# Side-chain replacements in a nanobody designed against a bacterial acylphosphatase

An arginine projects from a surface loop of the target, a bacterial acylphosphatase. Around it lie a phenylalanine from the same loop, the start of a helix, a tryptophan from another loop and the end of the chain. The binder is a 120-residue nanobody that meets this site mainly through its three variable loops, CDR1, CDR2 and CDR3. All structures and changes in binding described here are computed, and none is measured.

Target sequence: MKIRAHIFVEGFVQRVGFRWWCLREAEKTGITGWVRNLLDGRAEAVFEGSKDKLEEMLEKCREGSWAAKPTHIDSIWEQPTGEFDSFKILPSE

Starting nanobody: QVQLQESGGGLVQAGGSLRLSCAASGRINGNYSMAWFRQTPGKEREFVAAIDWLTGRTLYADSVKGRLTISRGNAKNTVSLQMNVLKPDDTAVYYCAALLETDETDEQYWGQGTQVTVSS

The two are predicted to dock like this:
């Protein structure tokens, strides 16, 4: 069963490898979607995938990686669309 | 393309202080972060502290907060790690790292490391 999460990540998450970690982790687990930096300093992502893998991904996002230290994650659960065939980094906005 | 050189390591008594420095050279833009990691034999590299060059924002591992301070150095593209009240557990090779991250790439650079030894 596929599920979809739209998340906003606060913390020390820009210029610390967070987006590229997301890309590599999504490729390992088969999660599709995207991640981008926002001008306000947050990161924004959409993850689509199996429930187990997506929940795992979110837990890893909370833990952080390299020098990334998320402090708060807002999660919005959405209906999966099937629109993504890969995981991508989108232009910063 | 970017080279990092650490300095300032050495032997110090417990409770003492050291100041590490890291100089970055080569092709650097203003959108990067610098960090210190440390490693003891048999363990993975451990995050110590980071600074976002654009904003000056800093972050510390819980184990070092209040004792270690990362800051921009006076020289261009340098970072310092002021280490106070050192403990034997702080003994490690300290690595400087830089991340030049864009929407299209991430480029991680690592120094060769500098040994810090804290004796009891």
């Amino acid at each position: 069963m596929k599920i979809r999460a739209h998340i906003f990540v606060e913390g020390f998450v820009q210029r610390v490898g967070f987006r590229w970690w997301c890309l590599r982790e999504a490729e390992k687990t088969g999660i599709t979607g995207w991640v981008r930096n926002l001008l306000d300093g947050r990161a924004e992502a959409v993850f689509e995938g199996s429930k187990d893998k997506l929940e795992e991904m979110l837990e890893k996002c909370r833990e952080g990686s390299w020098a990334a230290k998320p402090t708060h994650i807002d999660s919005i659960w959405e209906q999966p669309t099937g629109e993504f065939d890969s995981f991508k980094i989108l232009p910063s906005e | 393309q970017v080279q990092l050189q650490e300095s300032g390591g050495g032997l110090v008594q417990a409770g003492g202080s050291l100041r590490l420095s890291c100089a970055a050279s080569g092709r650097i833009n203003g959108n990067y972060s610098m960090a210190w990691f440390r490693q003891t034999p048999g363990k993975e590299r451990e995050f110590v502290a980071a600074i976002d060059w654009l904003t000056g924002r800093t972050l510390y591992a819980d184990s070092v907060k209040g004792r270690l301070t990362i800051s921009r150095g006076n020289a261009k593209n340098t970072v310092s790690l002021q280490m106070n009240v050192l403990k034997p557990d702080d003994t490690a090779v300290y690595y400087c790292a830089a991340l030049l991250e864009t929407d299209e790439t991430d480029e991680q650079y690592w120094g060769q490391g500098t040994q810090v030894t804290v004796s009891s």

Residues are numbered sequentially along each chain, not by an antibody scheme. Each step makes its replacements in the nanobody, starting from the best design so far, and is compared with that design.

## 1. L59F and D103E

L59 in CDR2 rests against target F12 and K69. D103 in CDR3 forms a salt bridge with target R19, touches P91 and hydrogen-bonds to S92. For L59F with D103E, predicted binding to the target is higher, and both are carried forward.

F59 keeps the leucine's partners. E103 keeps the R19 and S92 bonds but lies against I89 instead of P91. Binder A50 and D52 gain contact with target F12, and W110 with target W66, while binder F47 and R57 lose some packing. Either the larger ring or the longer acid could be responsible.

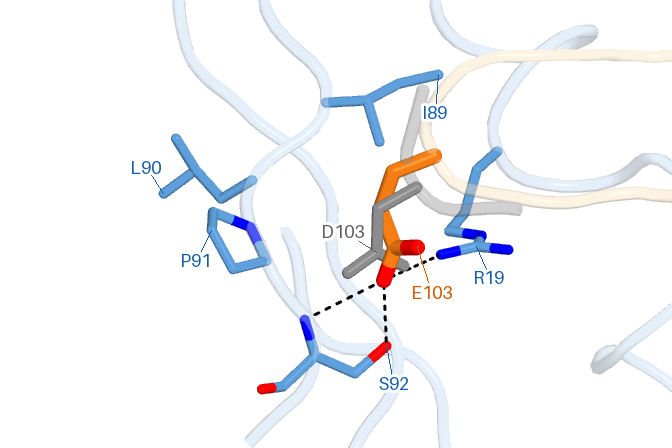
D103E beside target R19, I89, P91 and S92, with the old side chain in gray, the new one in orange and target residues in blue. In every panel, a dashed line is a polar contact in that particular model; the text goes by what most predictions agree on, which may be fewer bonds.

## 2. R57F and D106I

R57 in CDR2 hydrogen-bonds to the backbone of target G11. D106 in CDR3 lies against target W20 and pairs with R24. Swapping in R57F and D106I is predicted to leave the nanobody a weaker binder.

F57 meets target F12 and I106 still touches W20, but the G11 bond and R24 salt bridge are gone, and contacts with target R15 thin out. Hydrophobic contact apparently does not repay the lost polar bonds.

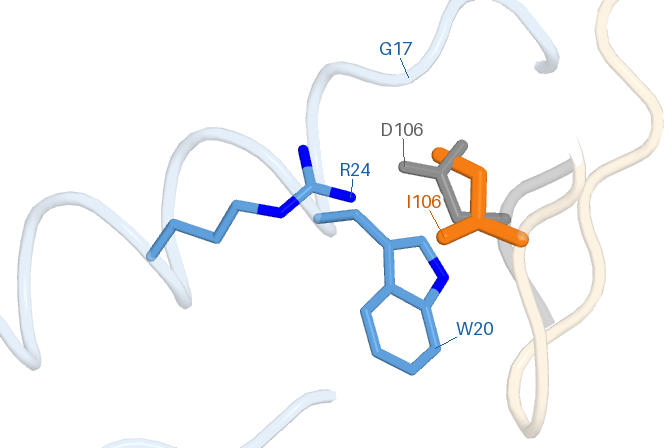
D106I with target G17, W20 and R24.

## 3. I51D and E101N

I51 in CDR2 only grazes target F12. E101 in CDR3 hydrogen-bonds to the backbone of target R15, V16 and G17, touches W20 and forms a salt bridge with R19. In the I51D and E101N variant, the modelled bond with the target is far weaker than in the best design so far.

No reliable complex emerges. Backbone NH groups beside an arginine make a natural anion site, which a shorter, neutral asparagine would fill poorly. D51 may also disturb the nanobody's own packing.

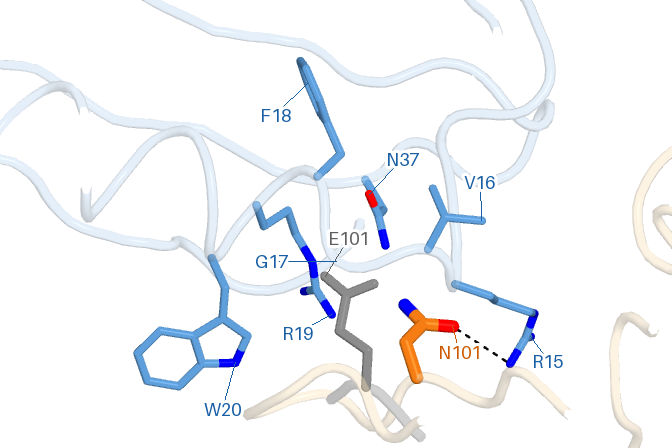
E101N with target R15 through W20 and N37.

## 4. S33D

S33 in CDR1 hydrogen-bonds to the backbone of target R15. Following S33D, the nanobody is expected to bind much less tightly.

Its position on the target becomes uncertain. Aspartate is larger than serine and cannot normally donate a hydrogen bond, so it probably fits badly against this backbone.

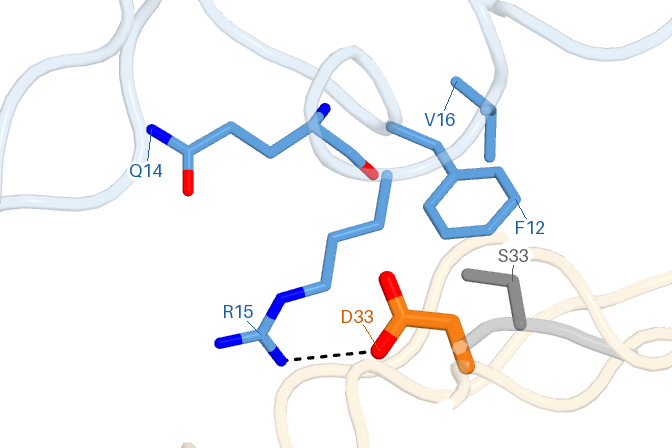
S33D with target F12, Q14, R15 and V16.

## 5. N31Q, T105W and D106A

N31 in CDR1 brushes target R15. In CDR3, the backbone of T105 hydrogen-bonds to target W20, and D106 contacts W20 and R24. With N31Q, T105W and D106A, the predicted affinity falls.

Q31 finds no lasting partner, W105 only skims W20, and A106 touches W20 without the R24 salt bridge. The lost polar bonds are a plausible cause, though their shares cannot be separated.

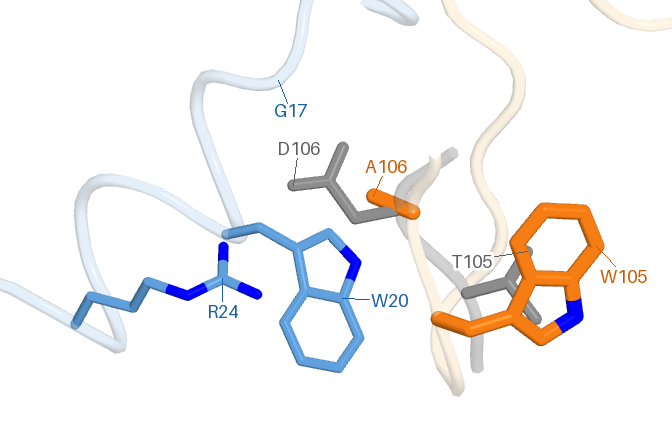
D106A and T105W with target G17, W20 and R24.

## 6. D52E

D52 in CDR2 sits against target F12 and R15 and forms a salt bridge with the latter. D52E yields a binder predicted to grip the target far less firmly than the best design so far.

The complex cannot be modelled with confidence. Since the charge is unchanged, length is the likely problem: an extra methylene may push the carboxylate out of register with R15.

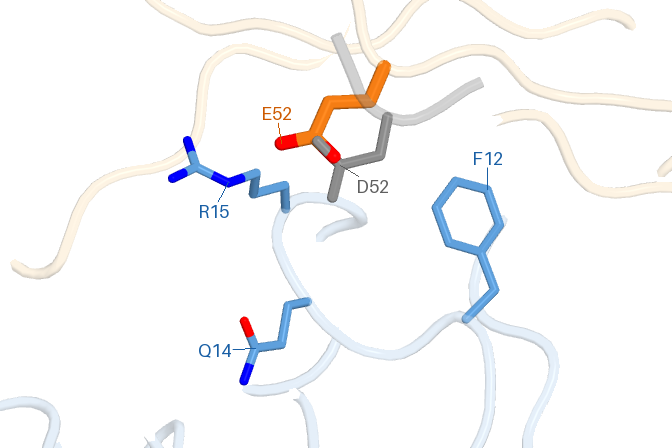
D52E with target F12, Q14 and R15.

## 7. L99F

L99 in CDR3 nestles against target V16 and W66. For L99F, computed binding is lower.

F99 keeps both partners and adds target A67, but binder D52 loses target F12 and binder F59 trades target K69 for G11. The ring may be bulky enough to shift its neighbours.

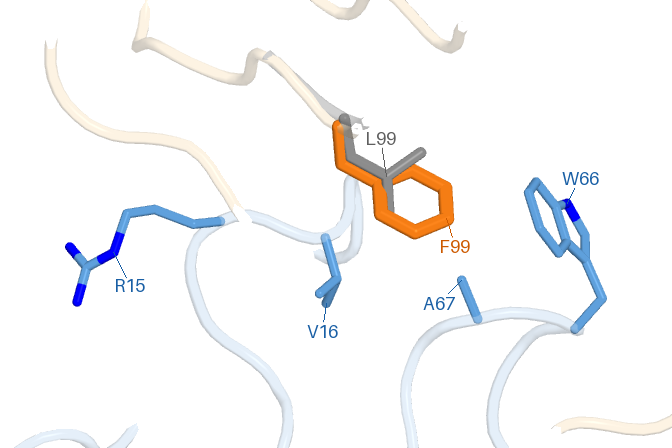
L99F with target R15, V16, W66 and A67.

## 8. I51F and L99W

I51 is at the margin of target F12, and L99 contacts target V16 and W66. Swapping in I51F and L99W is expected to make the nanobody a weaker binder.

F51 has no stable target contact. W99 hydrogen-bonds to the V16 backbone and reaches G17 and A67, but leaves W66. The CDR2 contacts change as in step 7, again suggesting crowding at position 99, although F51 may contribute.

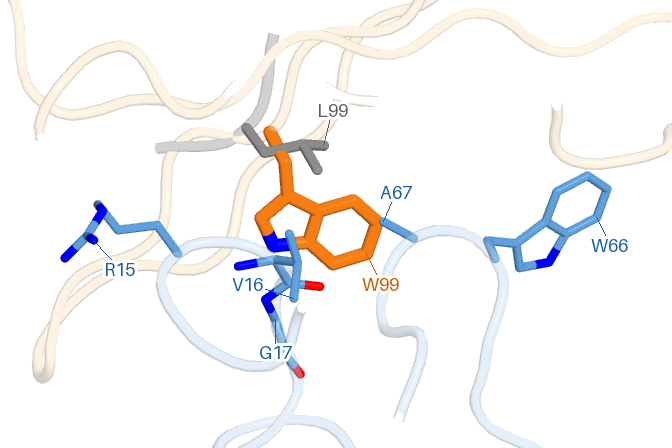
L99W with target R15, V16, G17, W66 and A67.

## 9. D52W, E101M and T105V

D52 pairs with target R15, E101 engages the target's loop backbone and R19, and T105 bonds to target W20. In the D52W, E101M and T105V variant, the predicted bond is much weaker than in the best design so far.

No dependable binding geometry is found. Removing the acids facing R15 and R19 probably leaves the target's charges and backbone donors unsatisfied.

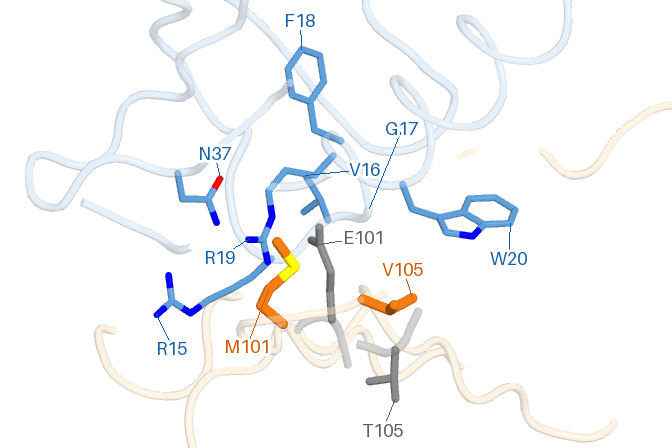
E101M and T105V with target R15 through W20 and N37.

## 10. E104W

E104 in CDR3 makes only glancing contact with target W20. Following E104W, the nanobody is predicted to bind less tightly.

W104 comes no closer to a real contact. Binder E103 loses its salt bridge with target R19, and D52 its packing with target R15. The cost seems indirect, perhaps through altered loop shape or reduced negative charge.

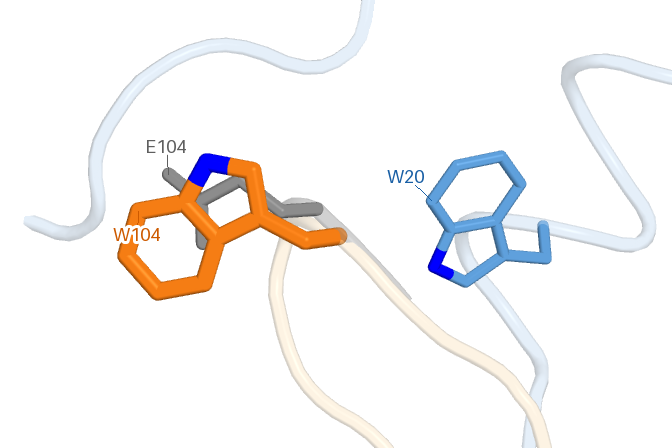
E104W with target W20.

## 11. T102Y, E104W and D106V

All three CDR3 residues border target W20: T102 bonds to it through the backbone, E104 grazes it, and D106 lies against it while pairing with R24. With T102Y, E104W and D106V, the modelled affinity falls steeply.

The nanobody has no well-defined placement. The drop exceeds that of E104W alone, so the added tyrosine or the loss of a further acid likely compounds it.

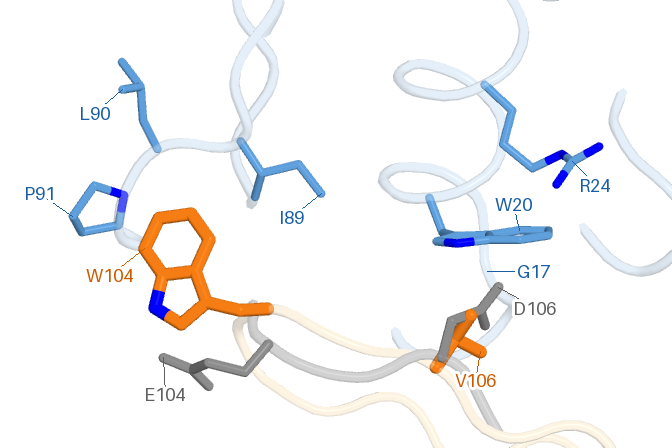
D106V and E104W with target W20, R24 and I89 through P91.

## 12. S33A, T55S and T105S

S33 bonds to the backbone of target R15, T55 in CDR2 brushes the same residue, and T105 bonds to target W20. Together, S33A, T55S and T105S yield a binder expected to grip far less firmly.

These modest changes leave no trustworthy model of the complex. Loss of the S33 hydroxyl is the leading suspect, since both threonine replacements retain theirs, but it is not isolated here.

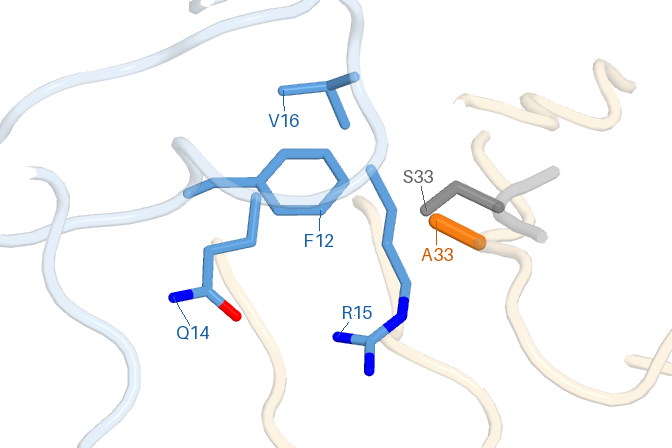
S33A with target F12, Q14, R15 and V16.

## 13. D106R

D106 touches target W20 and forms a salt bridge with R24. For D106R, predicted binding is much lower.

The binding mode is unresolved. Charge reversal would place an arginine opposite R24, and repulsion may explain why this fares worse than the variants containing neutral I106 or A106.

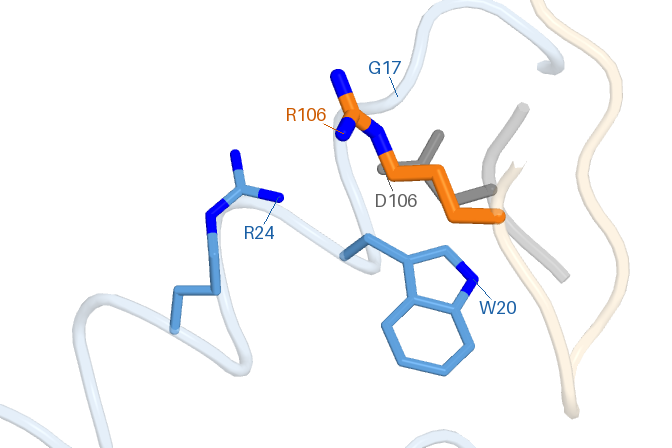
D106R with target G17, W20 and R24.

## 14. R57I, E101D and E103G

R57 bonds to target G11, E101 to the target's loop backbone and R19, and E103 to target R19, I89 and S92. Swapping in R57I, E101D and E103G is predicted to leave a far weaker binder.

No credible arrangement results. Isoleucine and glycine lack the polar groups they replace, and aspartate may be too short for the anion site. Any of these could matter.

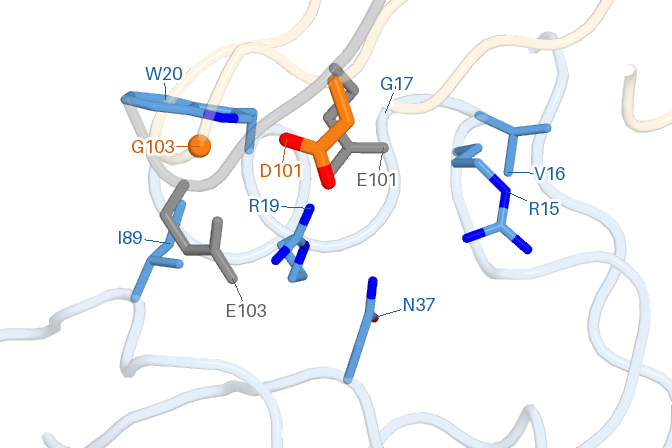
E101D and E103G, with the variant laid onto the earlier design's pose, beside target R15, V16, G17, R19 and I89.

## 15. R57K

R57 contacts the target through its hydrogen bond to the G11 backbone. In the R57K variant, the computed bond with the target is stronger than in the best design so far, and K57 is carried forward.

K57 keeps that hydrogen bond and also lies against target F12. Its slimmer side chain seems to combine a polar tip with hydrophobic contact, whereas F57 in step 2 offered only the latter.

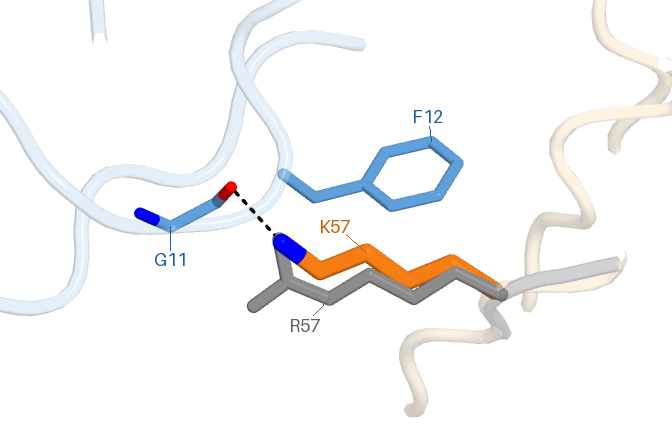
R57K with target G11 and F12.

## 16. E103Q

E103 pairs with target R19, touches I89 and hydrogen-bonds to S92. Following E103Q, the nanobody is expected to bind far less tightly.

The model no longer settles on a convincing complex. Glutamine has nearly the shape of glutamate, which points to the negative charge beside R19 as the important feature.

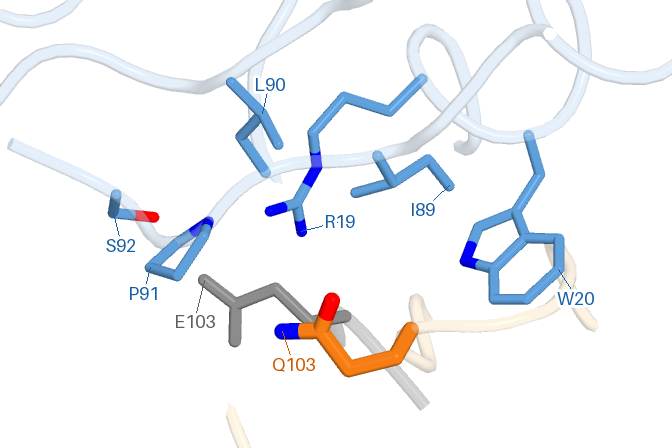
E103Q, with the variant laid onto the earlier design's pose, beside target R19, W20, I89 and S92.

## 17. F59Q, T102L and Q108W

F59 rests against target F12 and K69, the T102 backbone bonds to target W20, and Q108 in CDR3 touches target W66. With F59Q, T102L and Q108W, the predicted affinity falls sharply.

The nanobody shifts on the target. Q59 retains only F12, the L102 backbone bonds to R19 instead, and W108 meets both W20 and W66. Binder A50 and D52 lose target F12. The added bulk may force this shift, but no single replacement can be blamed.

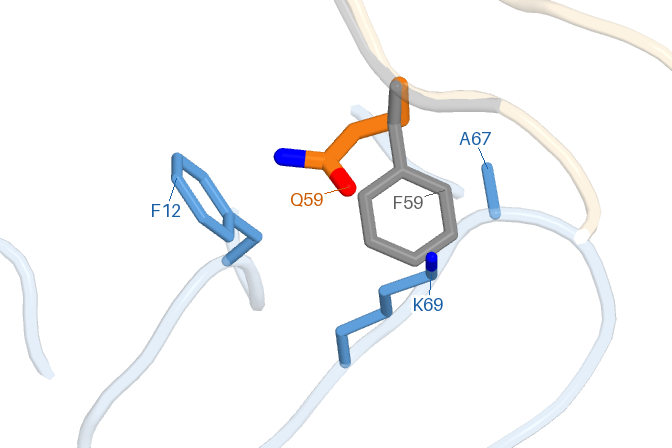
F59Q, with the old binder laid onto the new pose, beside target F12, A67 and K69.

## 18. S33R, F59M and D106G

S33 bonds to the backbone of target R15, F59 contacts target F12 and K69, and D106 contacts target W20 and R24. The combination of S33R, F59M and D106G yields a binder predicted to grip much less firmly.

Where it would sit is unclear. A long, positive side chain beside R15 probably brings both crowding and repulsion, and G106 cannot pair with R24.

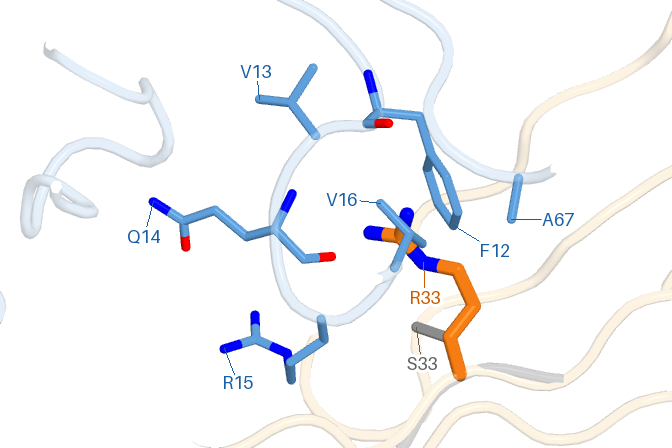
S33R, with the variant laid onto the earlier design's pose, beside target F12 through V16 and A67.

## 19. F59E, L99Q and T102D

F59 lies against target F12 and K69, L99 against target V16 and W66, and the T102 backbone bonds to target W20. For F59E, L99Q and T102D, predicted binding is higher, and all three are kept.

E59 and D102 preserve the old contacts, Q99 adds target G17, and binder A35 and A97 gain contact with target W66. Extra negative charge may suit this basic surface, although no new salt bridge appears, and flexible glutamine may fit where the rings did not. The individual contributions are unknown.

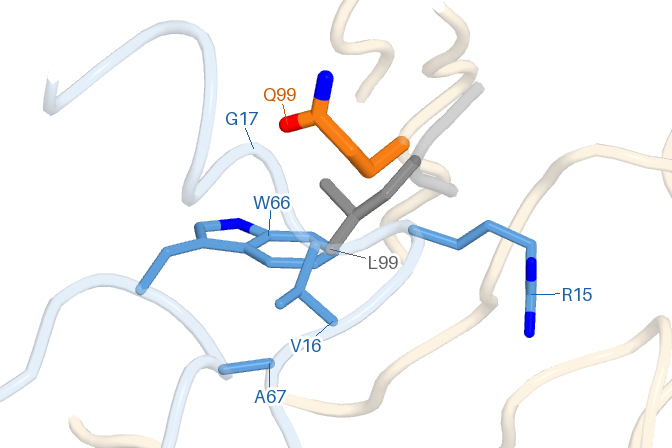
L99Q with target R15, V16, G17, W66 and A67.

## The resulting design

The variant from step 19 is the best overall, carrying R57K, L59E, L99Q, T102D and D103E. Its interface is modelled with confidence, and its predicted binding is far stronger than that of the starting nanobody.

Final sequence: QVQLQESGGGLVQAGGSLRLSCAASGRINGNYSMAWFRQTPGKEREFVAAIDWLTGKTEYADSVKGRLTISRGNAKNTVSLQMNVLKPDDTAVYYCAAQLEDEETDEQYWGQGTQVTVSS

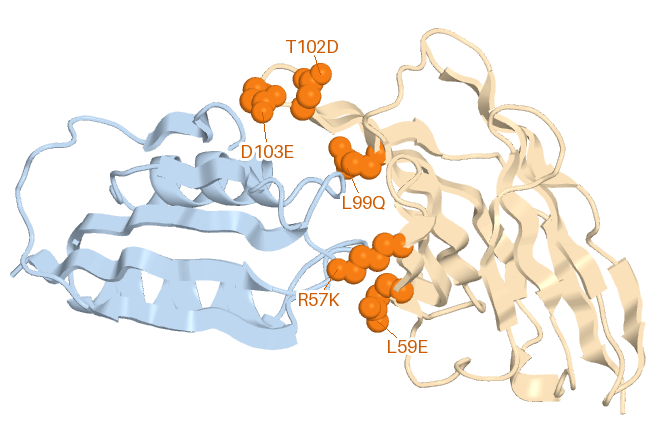
The whole final complex, with the target in pale blue, the binder in pale orange and side chains that differ from the start as orange spheres.

## What this target wants from a binder

The predictions favor precisely placed acids facing the target's arginines: aspartate at binder position 52 for R15, and glutamate at 103 for R19 and S92. They also favor E101 against the loop backbone and R19, though it is only ever replaced alongside other residues. Aspartate remains the preferred residue at 106, beside target W20, even though its salt bridge with R24 is absent from the final model.

Near the target's loop, the models prefer a small hydroxyl at binder position 33 and lysine at 57, which serves both G11 and F12. Target W66 is covered by binder A35, F37, A97, Q99, Q108 and W110. Positions 59, 99 and 102 accept glutamate, glutamine and aspartate as a set.

The predictions argue against lengthening D52, neutralizing E103, placing positive charge opposite target R24, and adding aromatic bulk at binder position 99 or 104. They favor preserving the polar network over exchanging it for hydrophobic contact.